# Reshaping a minibinder for a Bacillota transcriptional regulator

Our target is a putative DNA-binding transcriptional regulator from Bacillota, possibly just one domain of it. The site is mostly helical, with one loop, and mixes aliphatic and aromatic side chains with charged ones.

Here is the target: MTKRNVKDPEERKQELINIASRLFEKYGYEKVSVRDILAEVNGAPGMFYYYFKSKEDIFLACMETYFEEKLKNKLDILQNKEMDYEERIKIVRELIVKDIGQFTTRYNFSKENSITDNSYRLWELIHYIGKFINVYSEFIIEGIENKK

And here is our 72-residue starting binder: RDELRRLFRDLFDRLVDAFDDDDDDDWDDVLDEAFDAAGEFDDDLNSEEADLIILQLAEFIQFLRVFKRRRR

Co-folded model of the target and the binder:
């Protein structure tokens, strides 16, 4: 049974983003269409265009979600006071290196395809960077105060 | 410690300023400034902490460069 409560637009928007992200990762940007995304949710075209202007628009939303998830993952580790201080540094460092490598793969994808200017959407991502300032500052202060 | 919070805010403000600017060279200036700042705080930060901060800034800059580089 594929019944779905459509009264929550934010859950529906996120479902589309999750599906699109999976399809883009598996098949690449060029091979995925709006129709492919809609087929996964058995949805009408009007549903898609209610949330997103285009394939590029949902792709940028996918990248935004990817970035947020990678940031949250690292922040959660830094804030885990039950984990050893130096172990937290080691793990987060390894994650950053891994994420830089995955970012390089996405950069090569974007470099081959012309994507419209999206600098205004990237301003939304800067909001999440403010969380890093607070978490990193408190992490370093913890180390100074606890000498660990 | 208040100096460390100010350091992070200053570096971050410069990252935002570099994003606003149409000059790709501004990203390299942010990285150079982060290296210089890490050296000046050597007494307050151990090397592993400094490396972590620089790596995280490098990740942010590489991500932002992809979006800004497509402006033509």
């Amino acid at each position: 049974m594929t019944k779905r409560n459509v009264k929550d637009p934010e859950e529906r928007k996120q479902e589309l983003i999750n599906i699109a992200s999976r399809l883009f990762e598996k098949y690449g940007y060029e091979k995925v269409s709006v129709r492919d995304i809609l087929a996964e949710v058995n949805g009408a075209p009007g549903m898609f265009y209610y949330y997103f202007k285009s394939k590029e628009d949902i792709f940028l939303a996918c990248m935004e979600t990817y970035f947020e998830e990678k940031l949250k993952n690292k922040l959660d580790i830094l804030q885990n006071k039950e984990m050893d201080y130096e172990e937290r540094i080691k793990i987060v460092r390894e994650l950053i290196v891994k994420d830089i490598g995955q970012f390089t793969t996405r950069y090569n994808f974007s470099k081959e395809n012309s994507i419209t200017d999206n600098s205004y959407r990237l301003w939304e991502l800067i909001h999440y960077i403010g969380k890093f300032i607070n978490v990193y500052s408190e992490f370093i202060i913890e180390g100074i105060e606890n000498k660990k | 410690r208040d100096e460390l919070r100010r350091l992070f805010r200053d570096l971050f403000d410069r990252l935002v300023d570099a994003f606003d600017d149409d000059d790709d060279d501004d990203w390299d200036d942010v990285l150079d400034e982060a290296f210089d700042a890490a050296g000046e705080f050597d007494d307050d930060l151990n090397s592993e902490e400094a490396d972590l901060i620089i790596l995280q800034l490098a990740e942010f800059i590489q991500f932002l460069r992809v979006f800004k580089r497509r402006r033509r």

The binder meets the site mainly through helices 1 and 3. We compare each mutant with the baseline, the best design so far. Every structure and outcome comes from computational prediction of the interface, with nothing measured.

## F12A, E49D and F60E

We begin with three substitutions. Binder F12 lies against target I126, I129, G130 and I133, E49 hydrogen-bonds to target Y85, and F60 touches target F67, L71, I129 and F132.

Predicted binding after these changes is far weaker, so we keep the starting design. The mutant cannot be placed reliably on the target. Removing two rings from hydrophobic surfaces is a plausible cause, though we cannot apportion the blame.

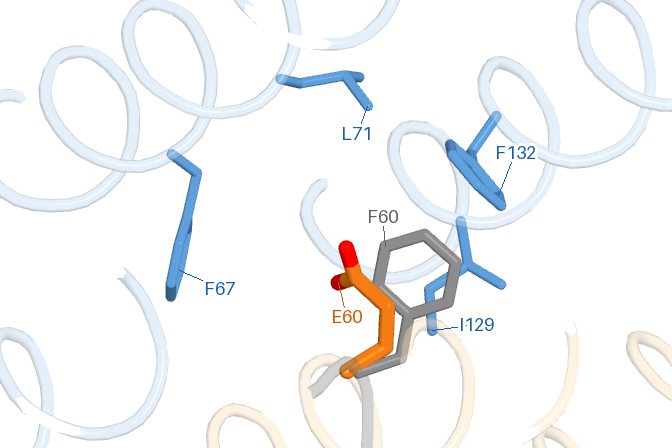
Binder F60E near target F67, L71, I129 and F132, with the old side chain gray, the new one orange and target residues blue. Throughout, dashed lines are the polar contacts of just the one model drawn; the text goes by what most predictions agree on, which may be fewer bonds.

## F67M

Binder F67, in helix 3, rests on target L60, M63 and L122, and we swap it for methionine.

The binder bearing F67M is predicted to stick about as well as the baseline, which stays. Methionine reaches the same partners, suggesting that a flexible hydrophobic chain can stand in for the ring.

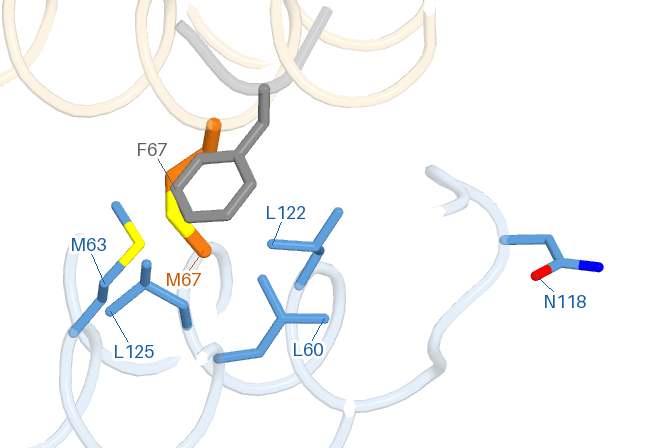
Binder F67M with target L60, M63, N118, L122 and L125.

## Q56M

In the middle of helix 3, Q56 touches target I96, F132 and Y136, and hydrogen-bonds to that tyrosine.

The Q56M variant is predicted to bind more strongly and becomes our baseline. Methionine gives up the hydrogen bond and sits against target F132, I133 and Y136. These greasy neighbors probably suit a thioether better than an amide.

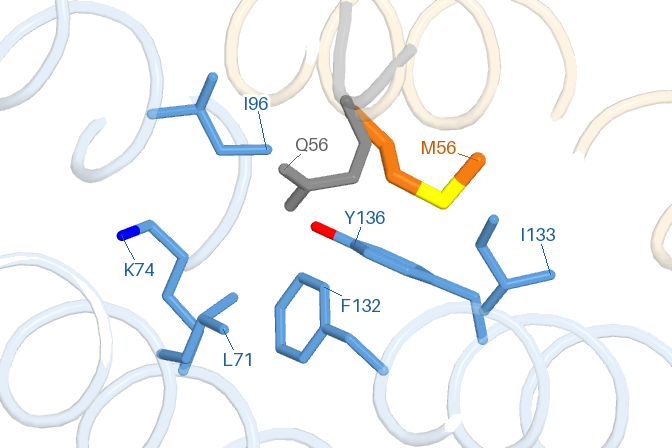
Binder Q56M among target L71, K74, I96, F132, I133 and Y136.

## D24Y and R69E

D24, in helix 2, forms a salt bridge with target K111, while R69, in helix 3, has no lasting partner.

Modelled binding after both substitutions is about the same, and we keep neither. Neither new side chain holds a contact, so that salt bridge looks dispensable.

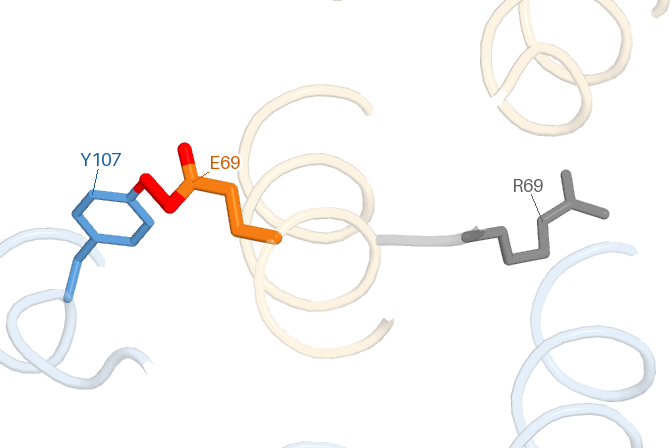
Binder R69E near target Y107, with the old binder laid onto the new pose.

## D20E, F63K and V66F

In the baseline, D20 of helix 1 makes no consistent contact. In helix 3, F63 touches target F67, and V66 touches target F103.

The binder bearing this trio is expected to stick better, so all three go forward. E20 reaches target W123. K63 lies along target F67 and F103 and hydrogen-bonds to the backbone of D99, while F66 spreads over target M63, F103 and F109. The larger ring may fill space that valine left open, but no substitution gets individual credit.

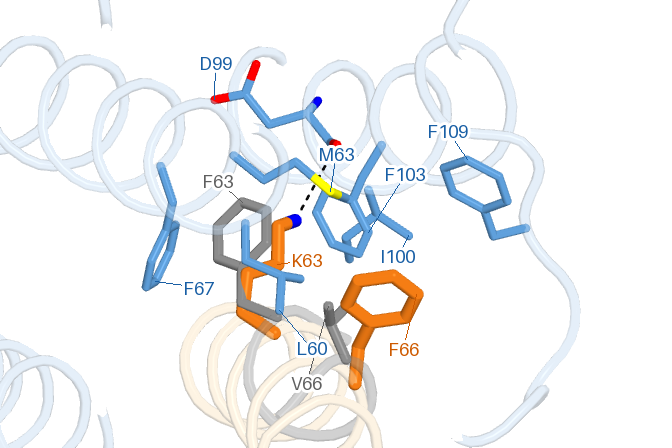
Binder V66F and F63K with target M63, F67, D99, F103 and F109.

## F8H, E20R and L64F

F8, in helix 1, meets target I133, Y136 and S137. E20 touches target W123, and L64, in helix 3, meets target L125 and I129.

This variant is predicted to bind far less strongly, and we drop it. H8 keeps its neighbors and even hydrogen-bonds to target S137, but R20 loses its hold and F64 shifts to target L122. A more polar ring at 8 or excess bulk at 64 could be responsible.

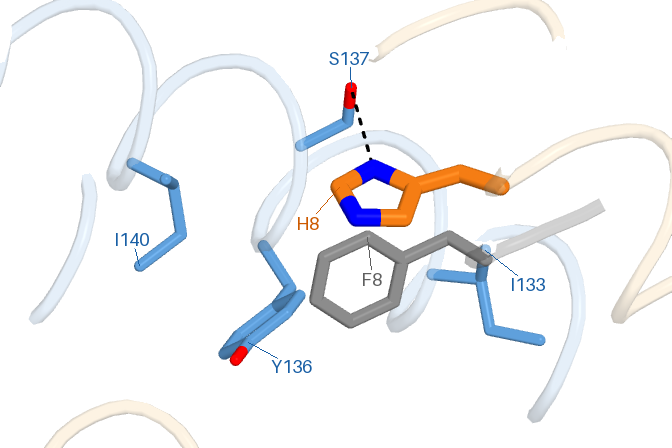
Binder F8H beside target I133, Y136, S137 and I140.

## F12E

Now we put glutamate in place of binder F12, whose ring covers target I126, I129, G130 and I133.

Computed binding after F12E is weaker, so phenylalanine stays. Glutamate retains only target G130 and I133. In this background, the likely cost is lost hydrophobic coverage and a charge with no partner.

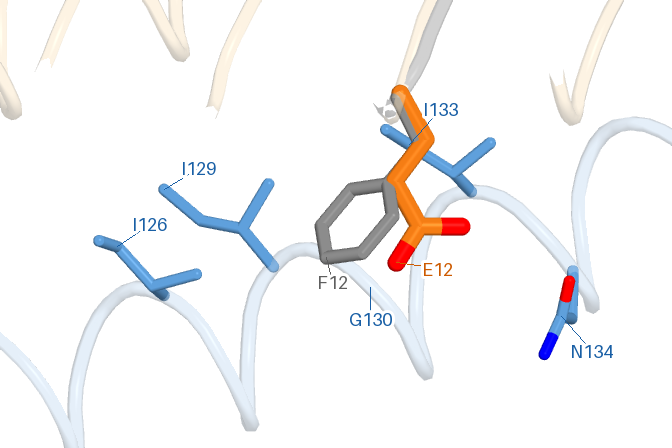
Binder F12E facing target I126, I129, G130, I133 and N134.

## R69D

Binder R69 only grazes target N113, in the loop, and we change it to aspartate.

The binder bearing R69D is predicted to stick worse, and we set it aside. Yet D69 gains a salt bridge with target K111. Meanwhile binder R71 loses its contacts with target D57 and L60, so the new pairing may pull the tail out of place. The earlier glutamate, which formed no such bridge, was tolerated alongside D24Y.

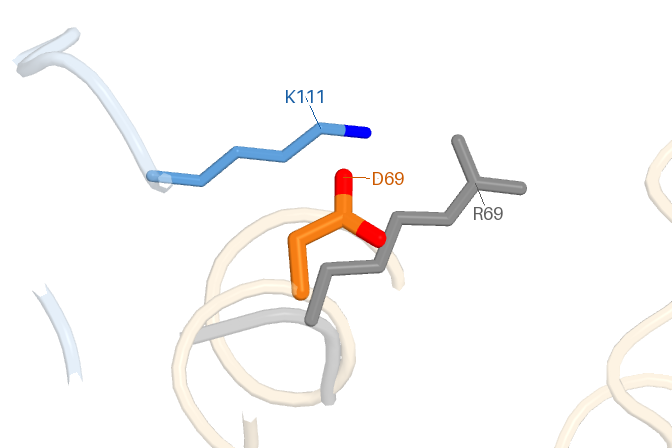
Binder R69D next to target K111.

## R1S

At the N-terminus, R1 touches target I141 and forms a salt bridge with E145, but also sits near the positive K148.

The R1S variant is expected to bind more strongly, giving us a new baseline. Serine just brushes target I141 and E145, while binder D44 gains a salt bridge with target K148. Relief of charge repulsion may outweigh the lost pairing.

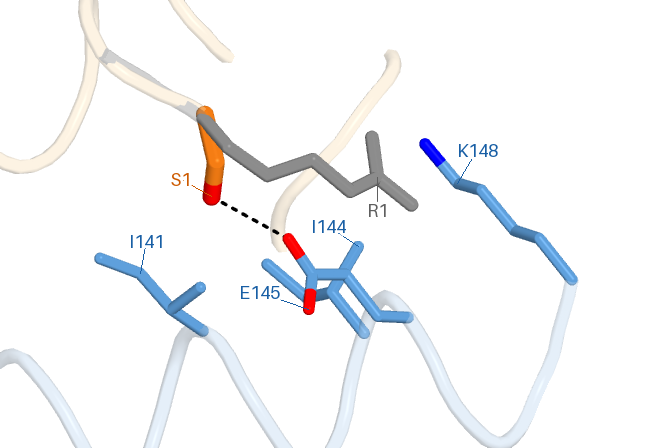
Binder R1S near target I141, I144, E145 and K148.

## D44I and R71M

Both positions lie in loops. D44 pairs with target K148, while R71 pairs with target D57 and E64 and touches L60, R121 and L122.

Predicted binding after these substitutions is stronger, and we carry both forward. I44 settles against target I144. M71 nestles among target L60, E64, N118, R121 and L122, with a backbone-to-backbone hydrogen bond to N118. Together, they apparently gain more from nonpolar packing than they lose in exposed salt bridges.

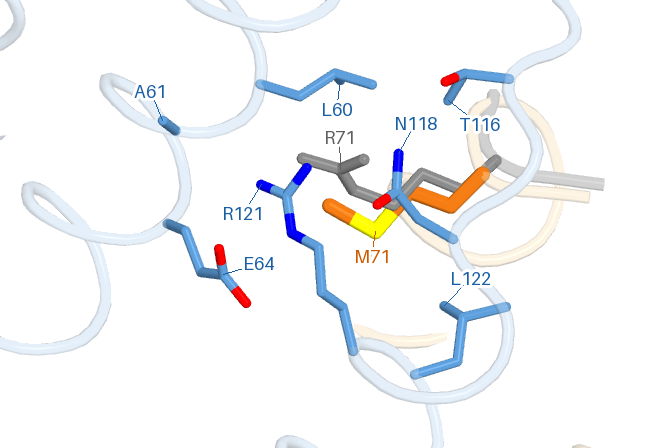
Binder R71M with target L60, E64, N118, R121 and L122.

## L4I

Early in helix 1, L4 leans on target I141, and we try its isomer.

The binder bearing L4I is modelled to stick about as well as the baseline, so leucine remains. Isoleucine touches target I140, I141 and I144, but the wider reach brings no clear benefit. Either aliphatic shape seems acceptable.

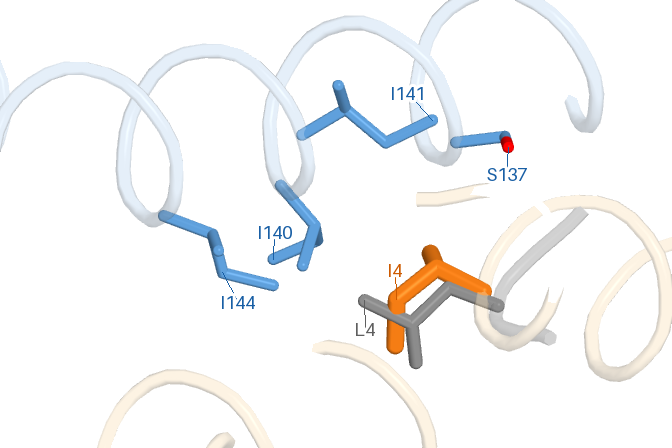
Binder L4I beside target S137, I140, I141 and I144.

## F12E and F67L

Binder F12 still covers target I126, I129, G130 and I133, while binder F67 now contacts target M63, E64, F103 and L125.

This variant is predicted to bind less strongly, and the baseline holds. E12 again keeps only target G130 and I133, and L67 moves to target M63, F67 and L122. Since F12E alone scored a loss on an earlier baseline, we cannot say that leucine adds a penalty.

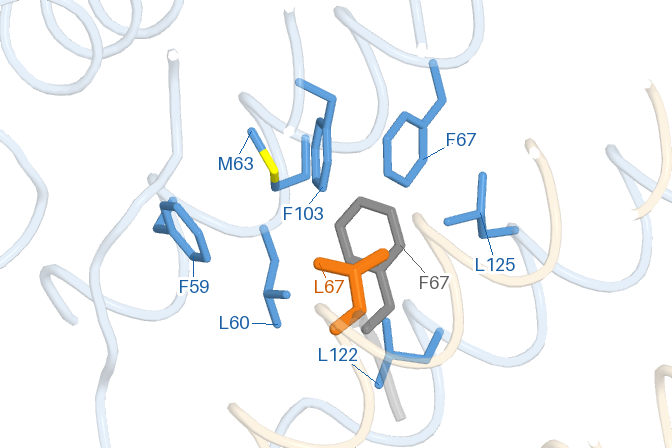
Binder F67L with target M63, F67, F103, L122 and L125.

## L64A and R70L

Binder L64 fits against target L125, I126 and I129. R70 touches target L60, F109 and E112, and hydrogen-bonds to the backbone of K111.

Expected binding after this pair is far weaker, so neither stays. A64 falls out of contact, and L70 meets only target F59. Either the vacated hydrophobic patch or the lost grip on the loop could explain it.

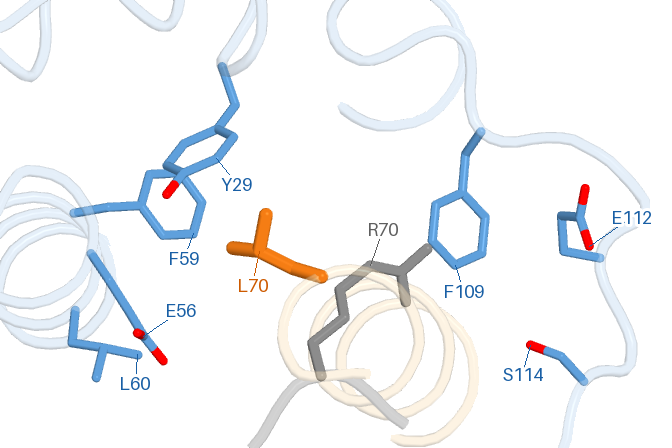
Binder R70L near target F59, L60, F109 and E112.

## L4I and F12E

Here we combine two familiar substitutions in helix 1, where L4 touches target I141 and F12 spans target I126, I129, G130 and I133.

The binder bearing both is predicted to stick about as well as the baseline, which we retain. I4 again reaches target I140, I141 and I144, while E12 touches only I133. Extra packing nearby might compensate, but L4I alone was neutral, so the contacts leave this unexplained. The cost of F12E seems to depend on context.

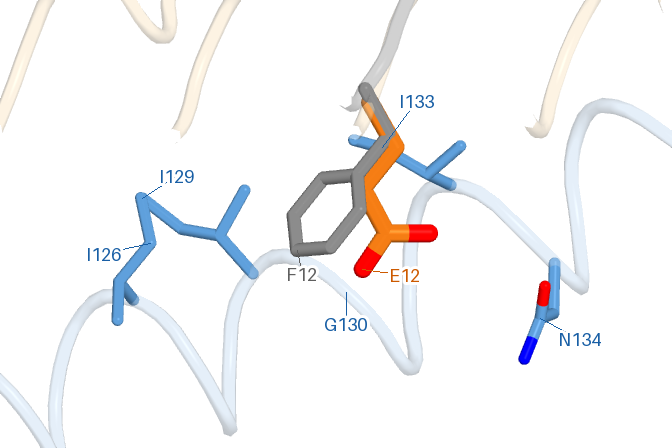
Binder F12E beside target I126, I129, G130, I133 and N134.

## Q62L, F67L and M71R

Binder Q62 touches target I100 and F103 and hydrogen-bonds to the backbone of I100. Binder F67 meets target M63, E64, F103 and L125, and M71 sits between target L60, E64, N118, R121 and L122.

This variant is computed to bind far less strongly, and we discard it. L62 loses the hydrogen bond, L67 shifts to target M63, F67 and L122, and R71 touches only target T116. Several attachments probably loosen together.

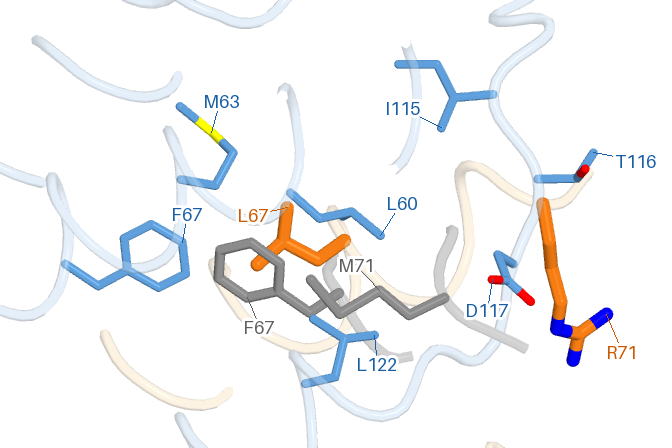
Binder F67L and M71R with target M63, F67, T116 and L122.

## R5L

R5, in helix 1, forms a salt bridge with target E138 and lies along I141.

Predicted binding after R5L is far weaker, so arginine stays. Leucine merely skims target S137, and binder L4 and I44 lose their contacts too. Arginine's reach and charge likely secure this end of the interface.

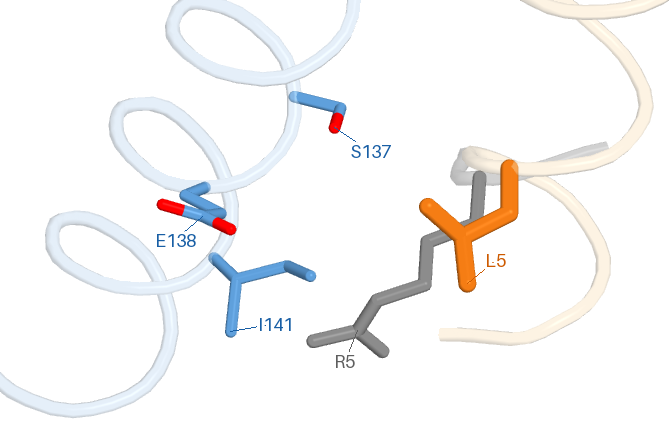
Binder R5L near target S137, E138 and I141.

## L11I, A34N and L55A

Neither L11 in helix 1 nor A34 in helix 2 has a regular target partner. L55, in helix 3, rests against target R93, I96 and V97.

The binder bearing these substitutions is expected to stick far worse, leaving the baseline unchanged. I11 grazes target I133, N34 makes no stable contact, and A55 retains only target I96. Lost packing at 55 is the natural suspect, although the other changes could disturb the binder's fold.

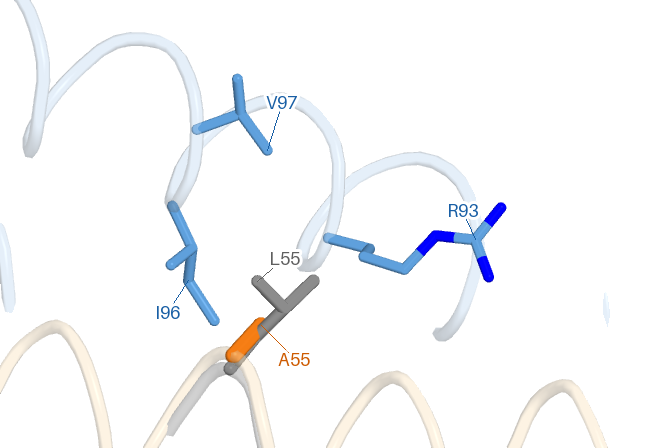
Binder L55A facing target R93, I96 and V97.

## Q62V

We return to binder Q62, with its contacts to target I100 and F103 and its hydrogen bond to the I100 backbone.

The Q62V variant is predicted to bind less strongly, so we keep glutamine. Valine touches only target F103. Like leucine earlier, it has no side-chain donor for that hydrogen bond, which probably matters here.

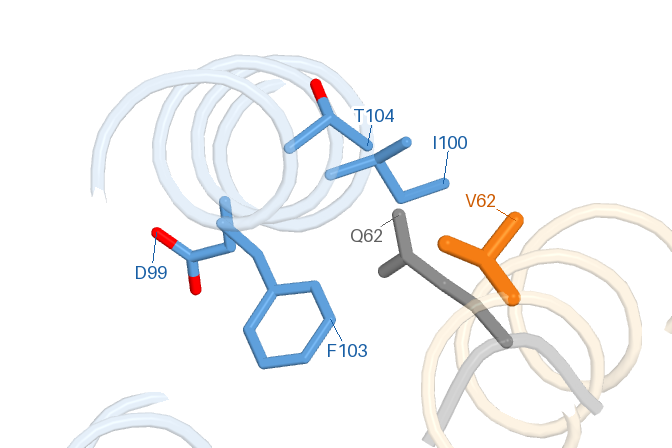
Binder Q62V with target D99, I100, F103 and T104.

## What this target wants

Our best design carries R1S, D20E, D44I, Q56M, F63K, V66F and R71M. Its modelled interface is confident, and its predicted binding is far stronger than the starting design's.

Here is its sequence: SDELRRLFRDLFDRLVDAFEDDDDDDWDDVLDEAFDAAGEFDDILNSEEADLIILMLAEFIQKLRFFKRRMR

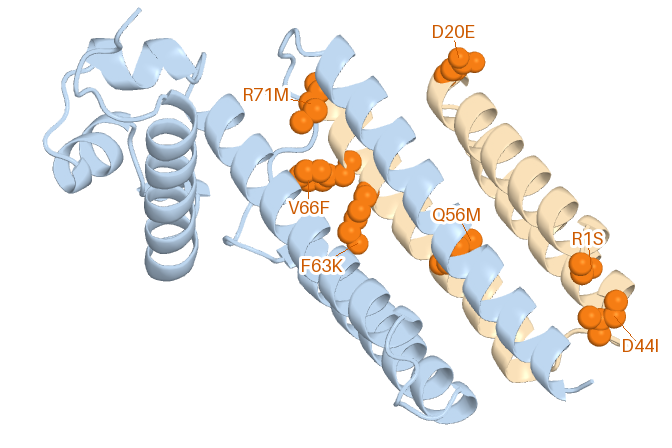
The whole complex, with the target pale blue, the binder pale orange and side chains changed from the start as orange spheres.

The predictions favor a broad hydrophobic face. On helix 1, binder F8 and F12 cover the target helix from I126 to S137, and position 4 accepts leucine or isoleucine. On helix 3, L52, L55, M56, F60, L64, F66 and F67 supply the packing, with methionine tolerated at 67 in the starting design. I44 and M71 extend it into the loops. Of these, only M56 shows a gain by itself.

The models also favor a few well-placed polar groups: binder R5 against target E138, Q62 at the backbone of target I100, and, less certainly, R70 at the target loop. At position 1, they prefer small, neutral serine to arginine.

They argue against replacing R5 or Q62 with aliphatic residues, against aspartate at 69, usually against charge at 12, and, from combined mutants, against trimming 55 or 64 to alanine. Each salt bridge has to be judged in its setting, because predicted binding here can fall when one is gained and rise when one is given up.